Side-chain recognition in a nanobody designed against SecB

The target is the protein-export chaperone SecB from Dysosmobacter, or possibly one domain of it: MNMENNCILKLNHLLFDEITFNRVNFKSKNDLQVEFGFAFNKRENGEFVSSIRIIGTKKDEYNFVVRASGYFQISEAVEDSDILIQQNAIAIVFPYIRSQISLLTAQPEVDPVILPPMNIAQMVKESIENQHKTESSTTN

The starting binder is a 116-residue nanobody (VHH): QVQLVESGGGLVRTGGSLRLSCAASGSNPRISMVKWYRQAPGLQREWIATIFRNGSENYASSVEGRFTGSRENEETVYLYLNNLEPEDTAVYYCEVSLLYDVRNYWGQGTQVTVSS

A model of the two together, with the target as the first chain:
């Protein structure tokens, strides 16, 4: 069988760096807006940190911020590209954040939020492209 | 490379007002969220306000009704400090989160001093 990716990611630690929920008013009919942020920071000895931040705002009702960091070790079996490693690491961390958001919104007078399955690969790719624009975009 | 600068601090009398500015500069940054903190001498840093991209706002009870945030544009957020009291004396910091990024950026702070 084809084993194109023999890189094995081991999750050593998962930390929630921030979990906040703030209620500002009674239930509204406004839509929930969700913003995603990702980061990938290489550390020593084959270790790296992959982070996700999700900001949810339902205008005139509530907002939340959840940020989590996964600390990973890369196997030396196969060297992989940075983007594939980032995508796989985020895919491992993302379910933890989804569960935490579900817990945060499982309360009275809040419609529960269960983030749907998402194309993590596409979301990570778009985030990296937008971060590149921000750091190298035209000066006003 | 993004740089963050707070400004607008100063010395005011009790009951006075100030407008603090939190400005991101560099590669056309797009602010997602700004958190304001303050730190009085000898005390721990205290969160006081959060201004979200969609206009949503959260305030600590100590400043609610007196402080108001506003989003000027993609790079700048203001914090209006009204009815200032001596207890509001502190160095004020903003922590900026950018769209599509998890990194947070801090400024060096701006001093607010409220005299009796």
């Amino acid at each position: 069988m084809n084993m194109e990716n023999n890189c094995i990611l081991k999750l050593n630690h998962l930390l929630f760096d921030e979990i906040t929920f703030n209620r500002v008013n009674f239930k509204s009919k406004n839509d929930l807006q969700v913003e995603f942020g990702f980061a990938f920071n290489k550390r020593e000895n084959g270790e790296f940190v992959s982070s996700i931040r999700i900001i949810g705002t339902k205008k005139d009702e509530y907002n939340f911020v959840v940020r989590a960091s996964g600390y990973f070790q890369i196997s030396e079996a196969v060297e992989d590209s940075d983007i594939l490693i980032q995508q796989n690491a985020i895919a491992i961390v993302f379910p933890y954040i989804r569960s935490q958001i579900s817990l945060l919104t499982a309360q009275p007078e809040v419609d529960p939020v269960i983030l749907p399955p998402m194309n993590i690969a596409q979301m990570v790719k778009e985030s990296i492209e937008n971060q590149h624009k921000t750091e190298s975009s035209t000066t006003n | 490379q993004v740089q963050l600068v707070e400004s607008g601090g100063g010395l005011v009398r009790t009951g006075g007002s100030l407008r603090l500015s939190c400005a991101a500069s560099g590669s056309n940054p797009r602010i997602s969220m700004v958190k304001w903190y303050r730190q009085a001498p000898g005390l721990q840093r205290e969160w006081i306000a959060t201004i979200f991209r969609n206009g949503s706002e959260n305030y600590a009870s100590s400043v609610e009704g007196r402080f108001t945030g506003s989003r000027e544009n993609e790079e700048t957020v203001y914090l209006y400090l009204n009815n200032l009291e001596p207890e509001d004396t502190a160095v004020y910091y903003c922590e900026v989160s950018l769209l599509y990024d998890v990194r947070n950026y801090w400024g060096q702070g701006t001093q607010v001093t409220v005299s009796s």

Residues are numbered sequentially along each chain, with no antibody scheme. All structures and binding outcomes here come from computation rather than measurement.

The site consists mainly of SecB strands, flanked by a helix carrying target S127, N130 and Q131. The strands present hydrophobic residues, such as F38, I55 and V65, among charged ones, such as E18, E35 and R53. All three of the binder's complementarity-determining regions (CDRs) touch this surface. Each variant is compared with the parent sequence, meaning the best design so far.

With S56Y in CDR2, predicted binding is far weaker than for the parent sequence. The binder's serine only grazes target T57 and K59, and the tyrosine variant cannot be placed reliably on SecB. The ring may be hard to accommodate among its present neighbors, but the contacts establish no cause.

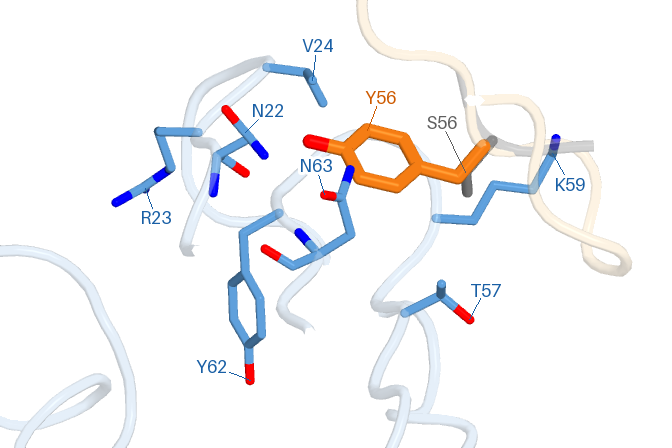
S56Y laid onto the parent's pose near target T57, K59 and N63, with the old side chain gray, the new one orange and target residues blue. Each close-up shows one of several predicted models, with close polar atoms joined by dashes; a bond that most other predictions lack is treated as absent in the text.

The variant carrying F52L, also in CDR2, is predicted to fall far short of the parent sequence and has no dependable binding geometry. The binder's phenylalanine rests on target I55, T57, N63 and V65. Leucine is hydrophobic but smaller, and in this setting it probably covers too little of the patch.

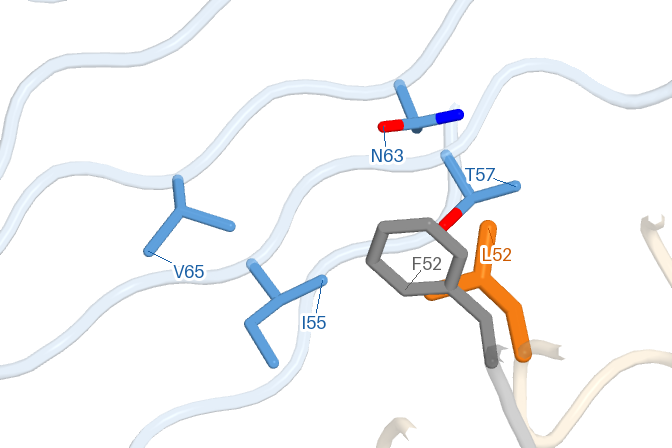
F52L with target I55, T57, N63 and V65.

The modeled complex suggests that S27A in CDR1 leaves binding about unchanged. Serine brushes target K133, T134 and S137, while alanine brushes only K133. The hydroxyl appears dispensable at this edge of the interface, and the parent sequence stays.

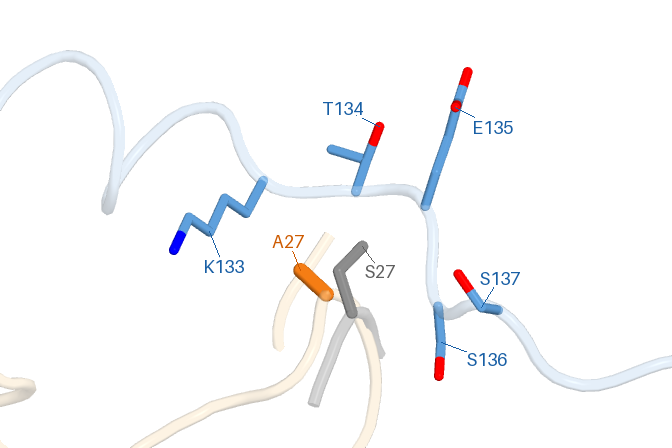
S27A beside target K133, T134 and S137.

Following D101I in CDR3, the binder is expected to bind far less tightly, and its placement becomes uncertain. The aspartate has a backbone-mediated hydrogen bond to target R53, so the contacts do not directly explain the loss. A branched, nonpolar side chain may disturb the loop shape that supports this bond.

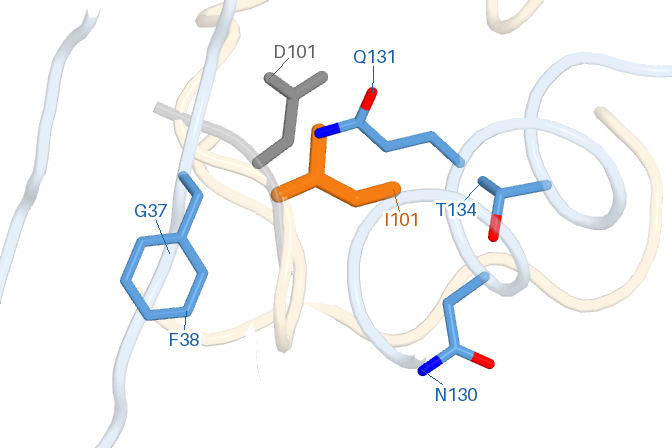
D101I near target F38, N130 and Q131.

For G55M in CDR2, the computed effect is negligible. Glycine and methionine alike make only glancing contact with target K59, so the added side chain seems to find little to pack against. It is not kept.

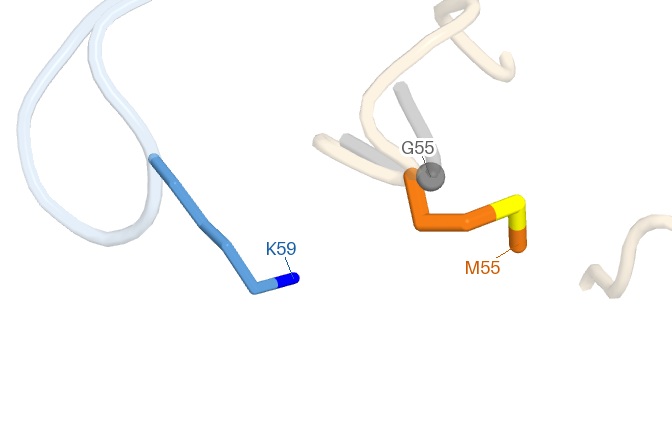
G55M beside target K59.

With P29A+S56D in place, predicted binding is about the same as for the parent sequence. Binder position 29, in CDR1, has no lasting target contact either way. The new D56 lies against target T57 and K59 and forms a salt bridge with K59, but also approaches the like charge of target D60. Binder R53 gains a salt bridge to target E35, while binder F52 and N54 lose contact with target T57, and binder N58 with target N22. Gains and losses plausibly cancel, and neither substitution is retained.

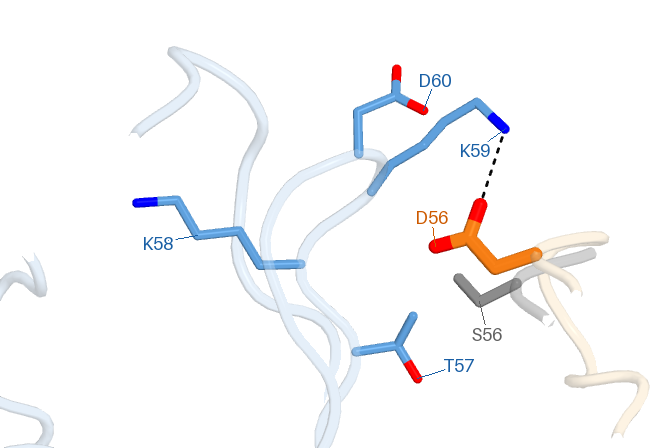
S56D with target T57, K59 and D60.

The S32W variant is predicted to bind far more weakly than the parent sequence, with no convincing arrangement on SecB. This CDR1 serine hydrogen-bonds to target E35. Tryptophan removes the hydroxyl and probably crowds a space suited to a small polar group.

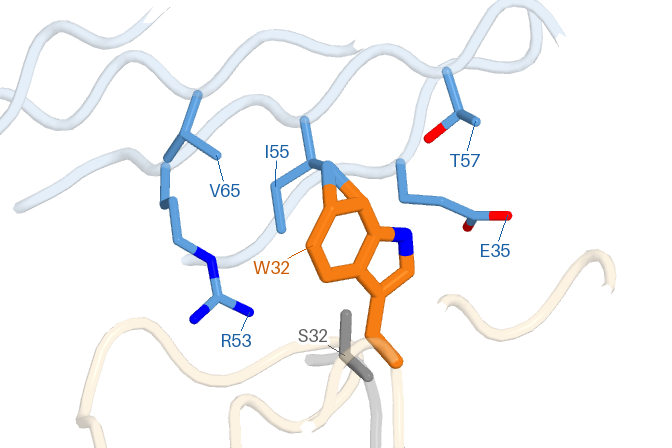
S32W among target E35, R53 and I55.

Modeling suggests that L99R in CDR3 tightens binding. Arginine, like the leucine before it, only skims target E35, so direct contact does not account for the gain. Elsewhere, binder R53 forms a salt bridge with E35, and binder N28 settles against target H132. Positive charge near the glutamate may help, as may a small shift of the loops. L99R enters the parent sequence.

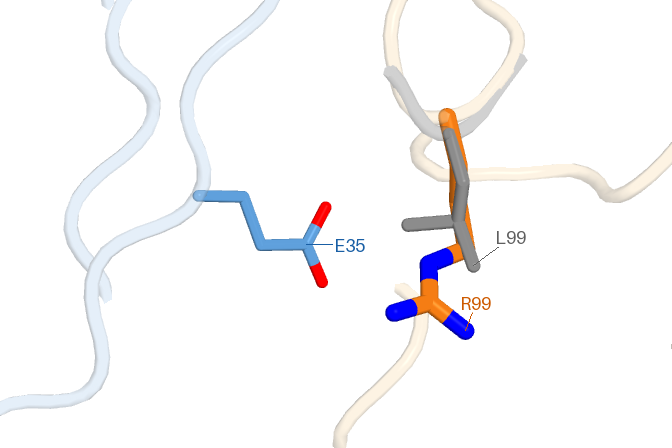
L99R near target E35.

Following N54F in CDR2, the binder is expected to bind more tightly. Asparagine hydrogen-bonds to target Q33 and T57. Phenylalanine gives up those bonds and lies against target Q33 and E35, whose methylene groups can support a ring despite their polar tips. Binder F52 also gains packing on target V65, binder S56 a hydrogen bond to target N63, and binder D101 contact with target Q131. Broader packing appears to outweigh the lost bonds, and N54F is carried forward.

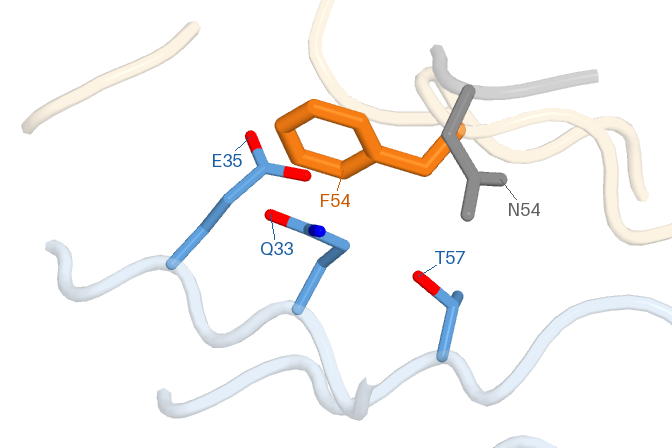
N54F with target Q33, E35 and T57.

For K35P+R53V, the predicted result is strongly detrimental, and no reliable complex emerges. The pair removes two salt bridges, from binder K35 to target E18 and from binder R53 to target E35. Proline may also distort the binder's strand, so the loss cannot be assigned to either substitution alone.

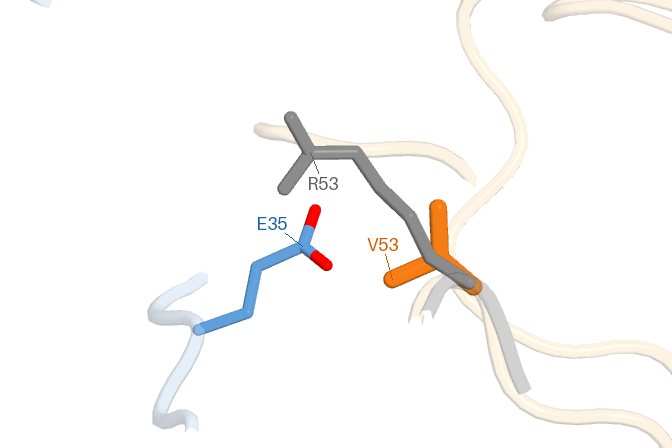
R53V beside target E35.

With R53D+S56P in place, predicted binding is far weaker than for the parent sequence, and the binder has no well-defined position. Aspartate puts a negative charge where arginine pairs with target E35. Proline restricts the CDR2 backbone and removes a serine that touches target T57 and hydrogen-bonds to target N63. Either change could be responsible.

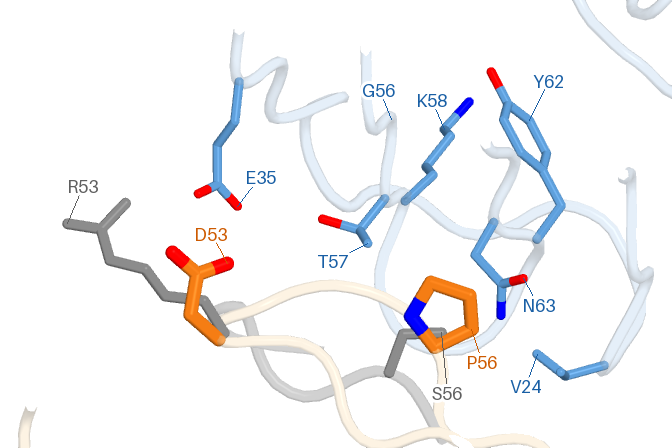
R53D+S56P laid onto the parent's pose near target E35, T57 and N63.

The variant carrying F54E is computed to underperform the parent sequence by a wide margin. Glutamate still touches target Q33 and adds a hydrogen bond to target T57, but no longer packs on target E35, whose like charge may repel it. Binder S56 loses its contacts with target T57 and N63, and binder Y100 loses a main-chain hydrogen bond to target F38. The new polar bond seems a poor substitute for the ring.

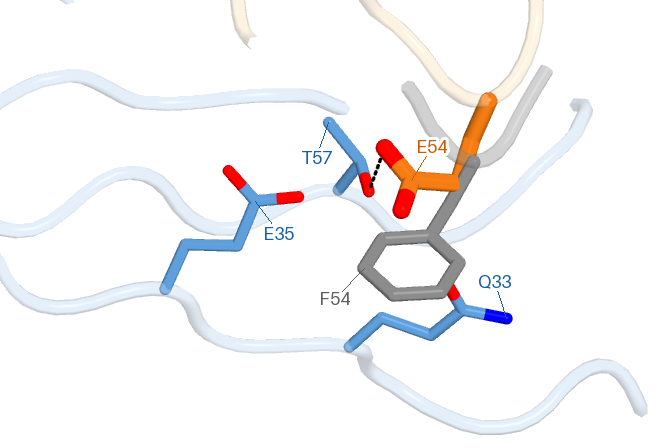
F54E with target Q33, E35 and T57.

The modeled complex suggests that G26D+S56G loosens binding. Binder position 26, in CDR1, stays clear of the target before and after. Glycine at 56 gives up the contacts with target T57 and N63, and the main-chain bond from binder Y100 to target F38 also disappears. This points toward S56G, although the two substitutions are not separated.

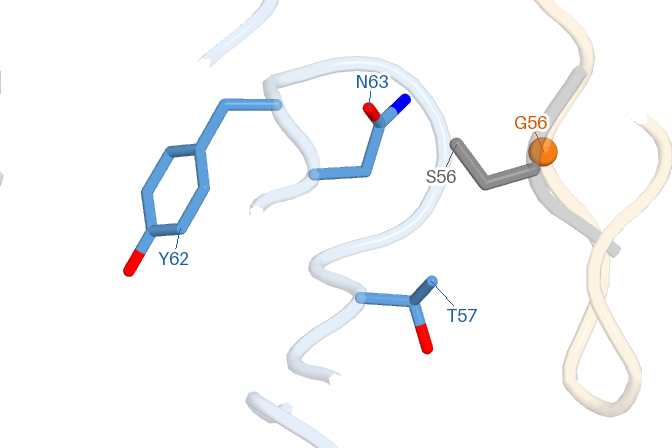
S56G near target T57, Y62 and N63.

Following S97R in CDR3, the binder is expected to bind far less tightly and cannot be positioned with confidence. The serine hydrogen-bonds to target R53. Replacing it sets one bulky, positive side chain next to another, making crowding and repulsion likely causes.

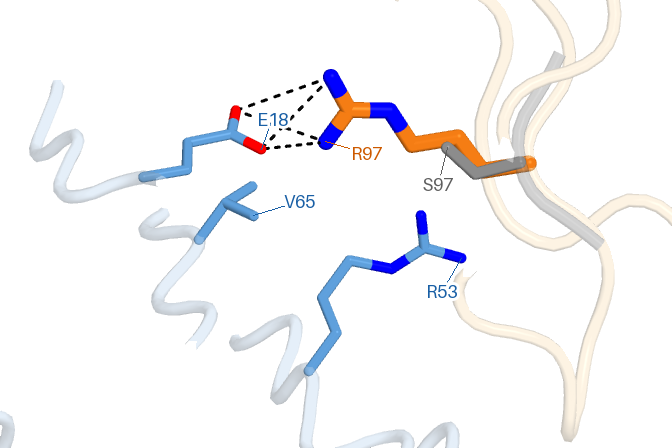
S97R among target E18, R53 and V65.

For V102Y+R103E in CDR3, the computed effect is beneficial. Tyrosine keeps most of valine's packing, on target F38, A39, S51, I52, R53 and R67. It adds a hydrogen bond to target D17, a backbone-mediated one to target R67, and main-chain pairing with target F38. At binder position 103, a salt bridge to target E135 gives way to a hydrogen bond to target N41.

Binder Y100 also gains a main-chain bond to target F36, suggesting that CDR3 lies more fully along this strand. Target T57 now meets binder F54 instead of F52 and S56, and binder S97 loses its bond to target R53. The tyrosine's contacts are the more extensive, but the gain belongs to the pair, and both join the parent sequence.

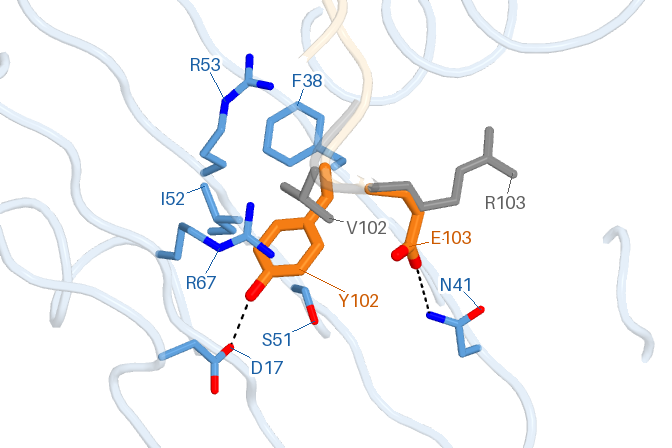
V102Y+R103E with target D17, F38, N41, R53 and R67.

With F52L+S56Y in place, predicted binding roughly matches that of the parent sequence. Leucine touches target T57 and N63 but gives up I55 and V65. Tyrosine keeps a hydrogen bond to target N63 and spreads across N22, V24, E61 and Y62. Binder G55 and N58 gain contacts with target D60 and V24, respectively, and binder N28 replaces R30 in bonding to target N130. Binder M33 loses target V65, and binder K35 loses target E18.

Each substitution alone is far worse in the predictions for the starting design. They may compensate for one another here, or the intervening substitutions may make them tolerable. The pair is not retained.

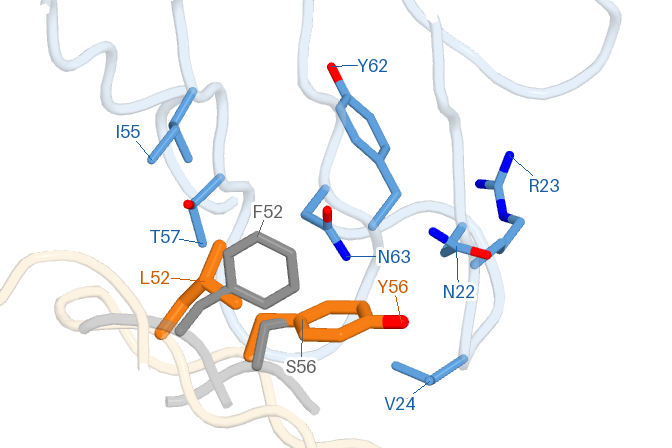
F52L+S56Y with target V24, I55, T57, Y62 and N63.

The best design overall carries N54F+L99R+V102Y+R103E. It is predicted to bind far better than the starting nanobody, through a confidently modeled interface: QVQLVESGGGLVRTGGSLRLSCAASGSNPRISMVKWYRQAPGLQREWIATIFRFGSENYASSVEGRFTGSRENEETVYLYLNNLEPEDTAVYYCEVSLRYDYENYWGQGTQVTVSS

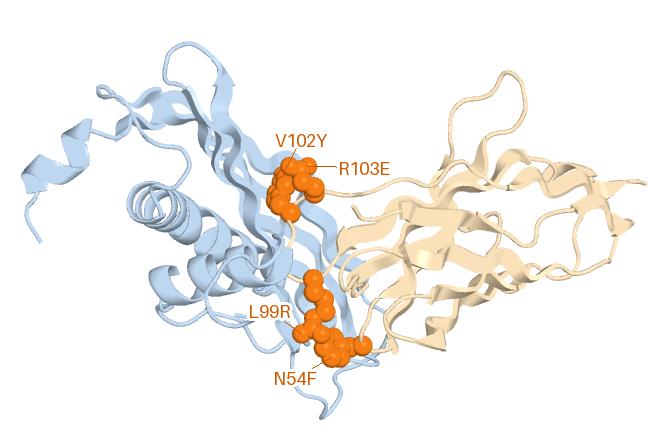
The final complex, with SecB pale blue, the binder pale orange and side chains that differ from the start as orange spheres.

Against this target, the predictions favor a CDR3 that pairs its backbone with the strand at target F36 and F38, while binder Y100 and D101 meet the flanking helix. Tyrosine at binder position 102, together with glutamate at 103, combines broad packing with hydrogen bonds to target D17 and N41. In CDR1 and CDR2, binder M33 and F52 cover target I55 and V65, and an aromatic ring at 54 suits target Q33 and E35. The predictions also favor small polar residues at binder positions 32 and 97, serine at 56, and arginine at 53 and 99 near target E35, with binder K35 facing target E18.

They disfavor a bulky side chain at binder position 32, arginine at 97, isoleucine at 101, and negative charge at 54 or, less certainly, at 53. Changes at binder positions 52 and 56 depend on their context and are best judged together, while the substitutions tried at the peripheral positions 27 and 55 make little predicted difference.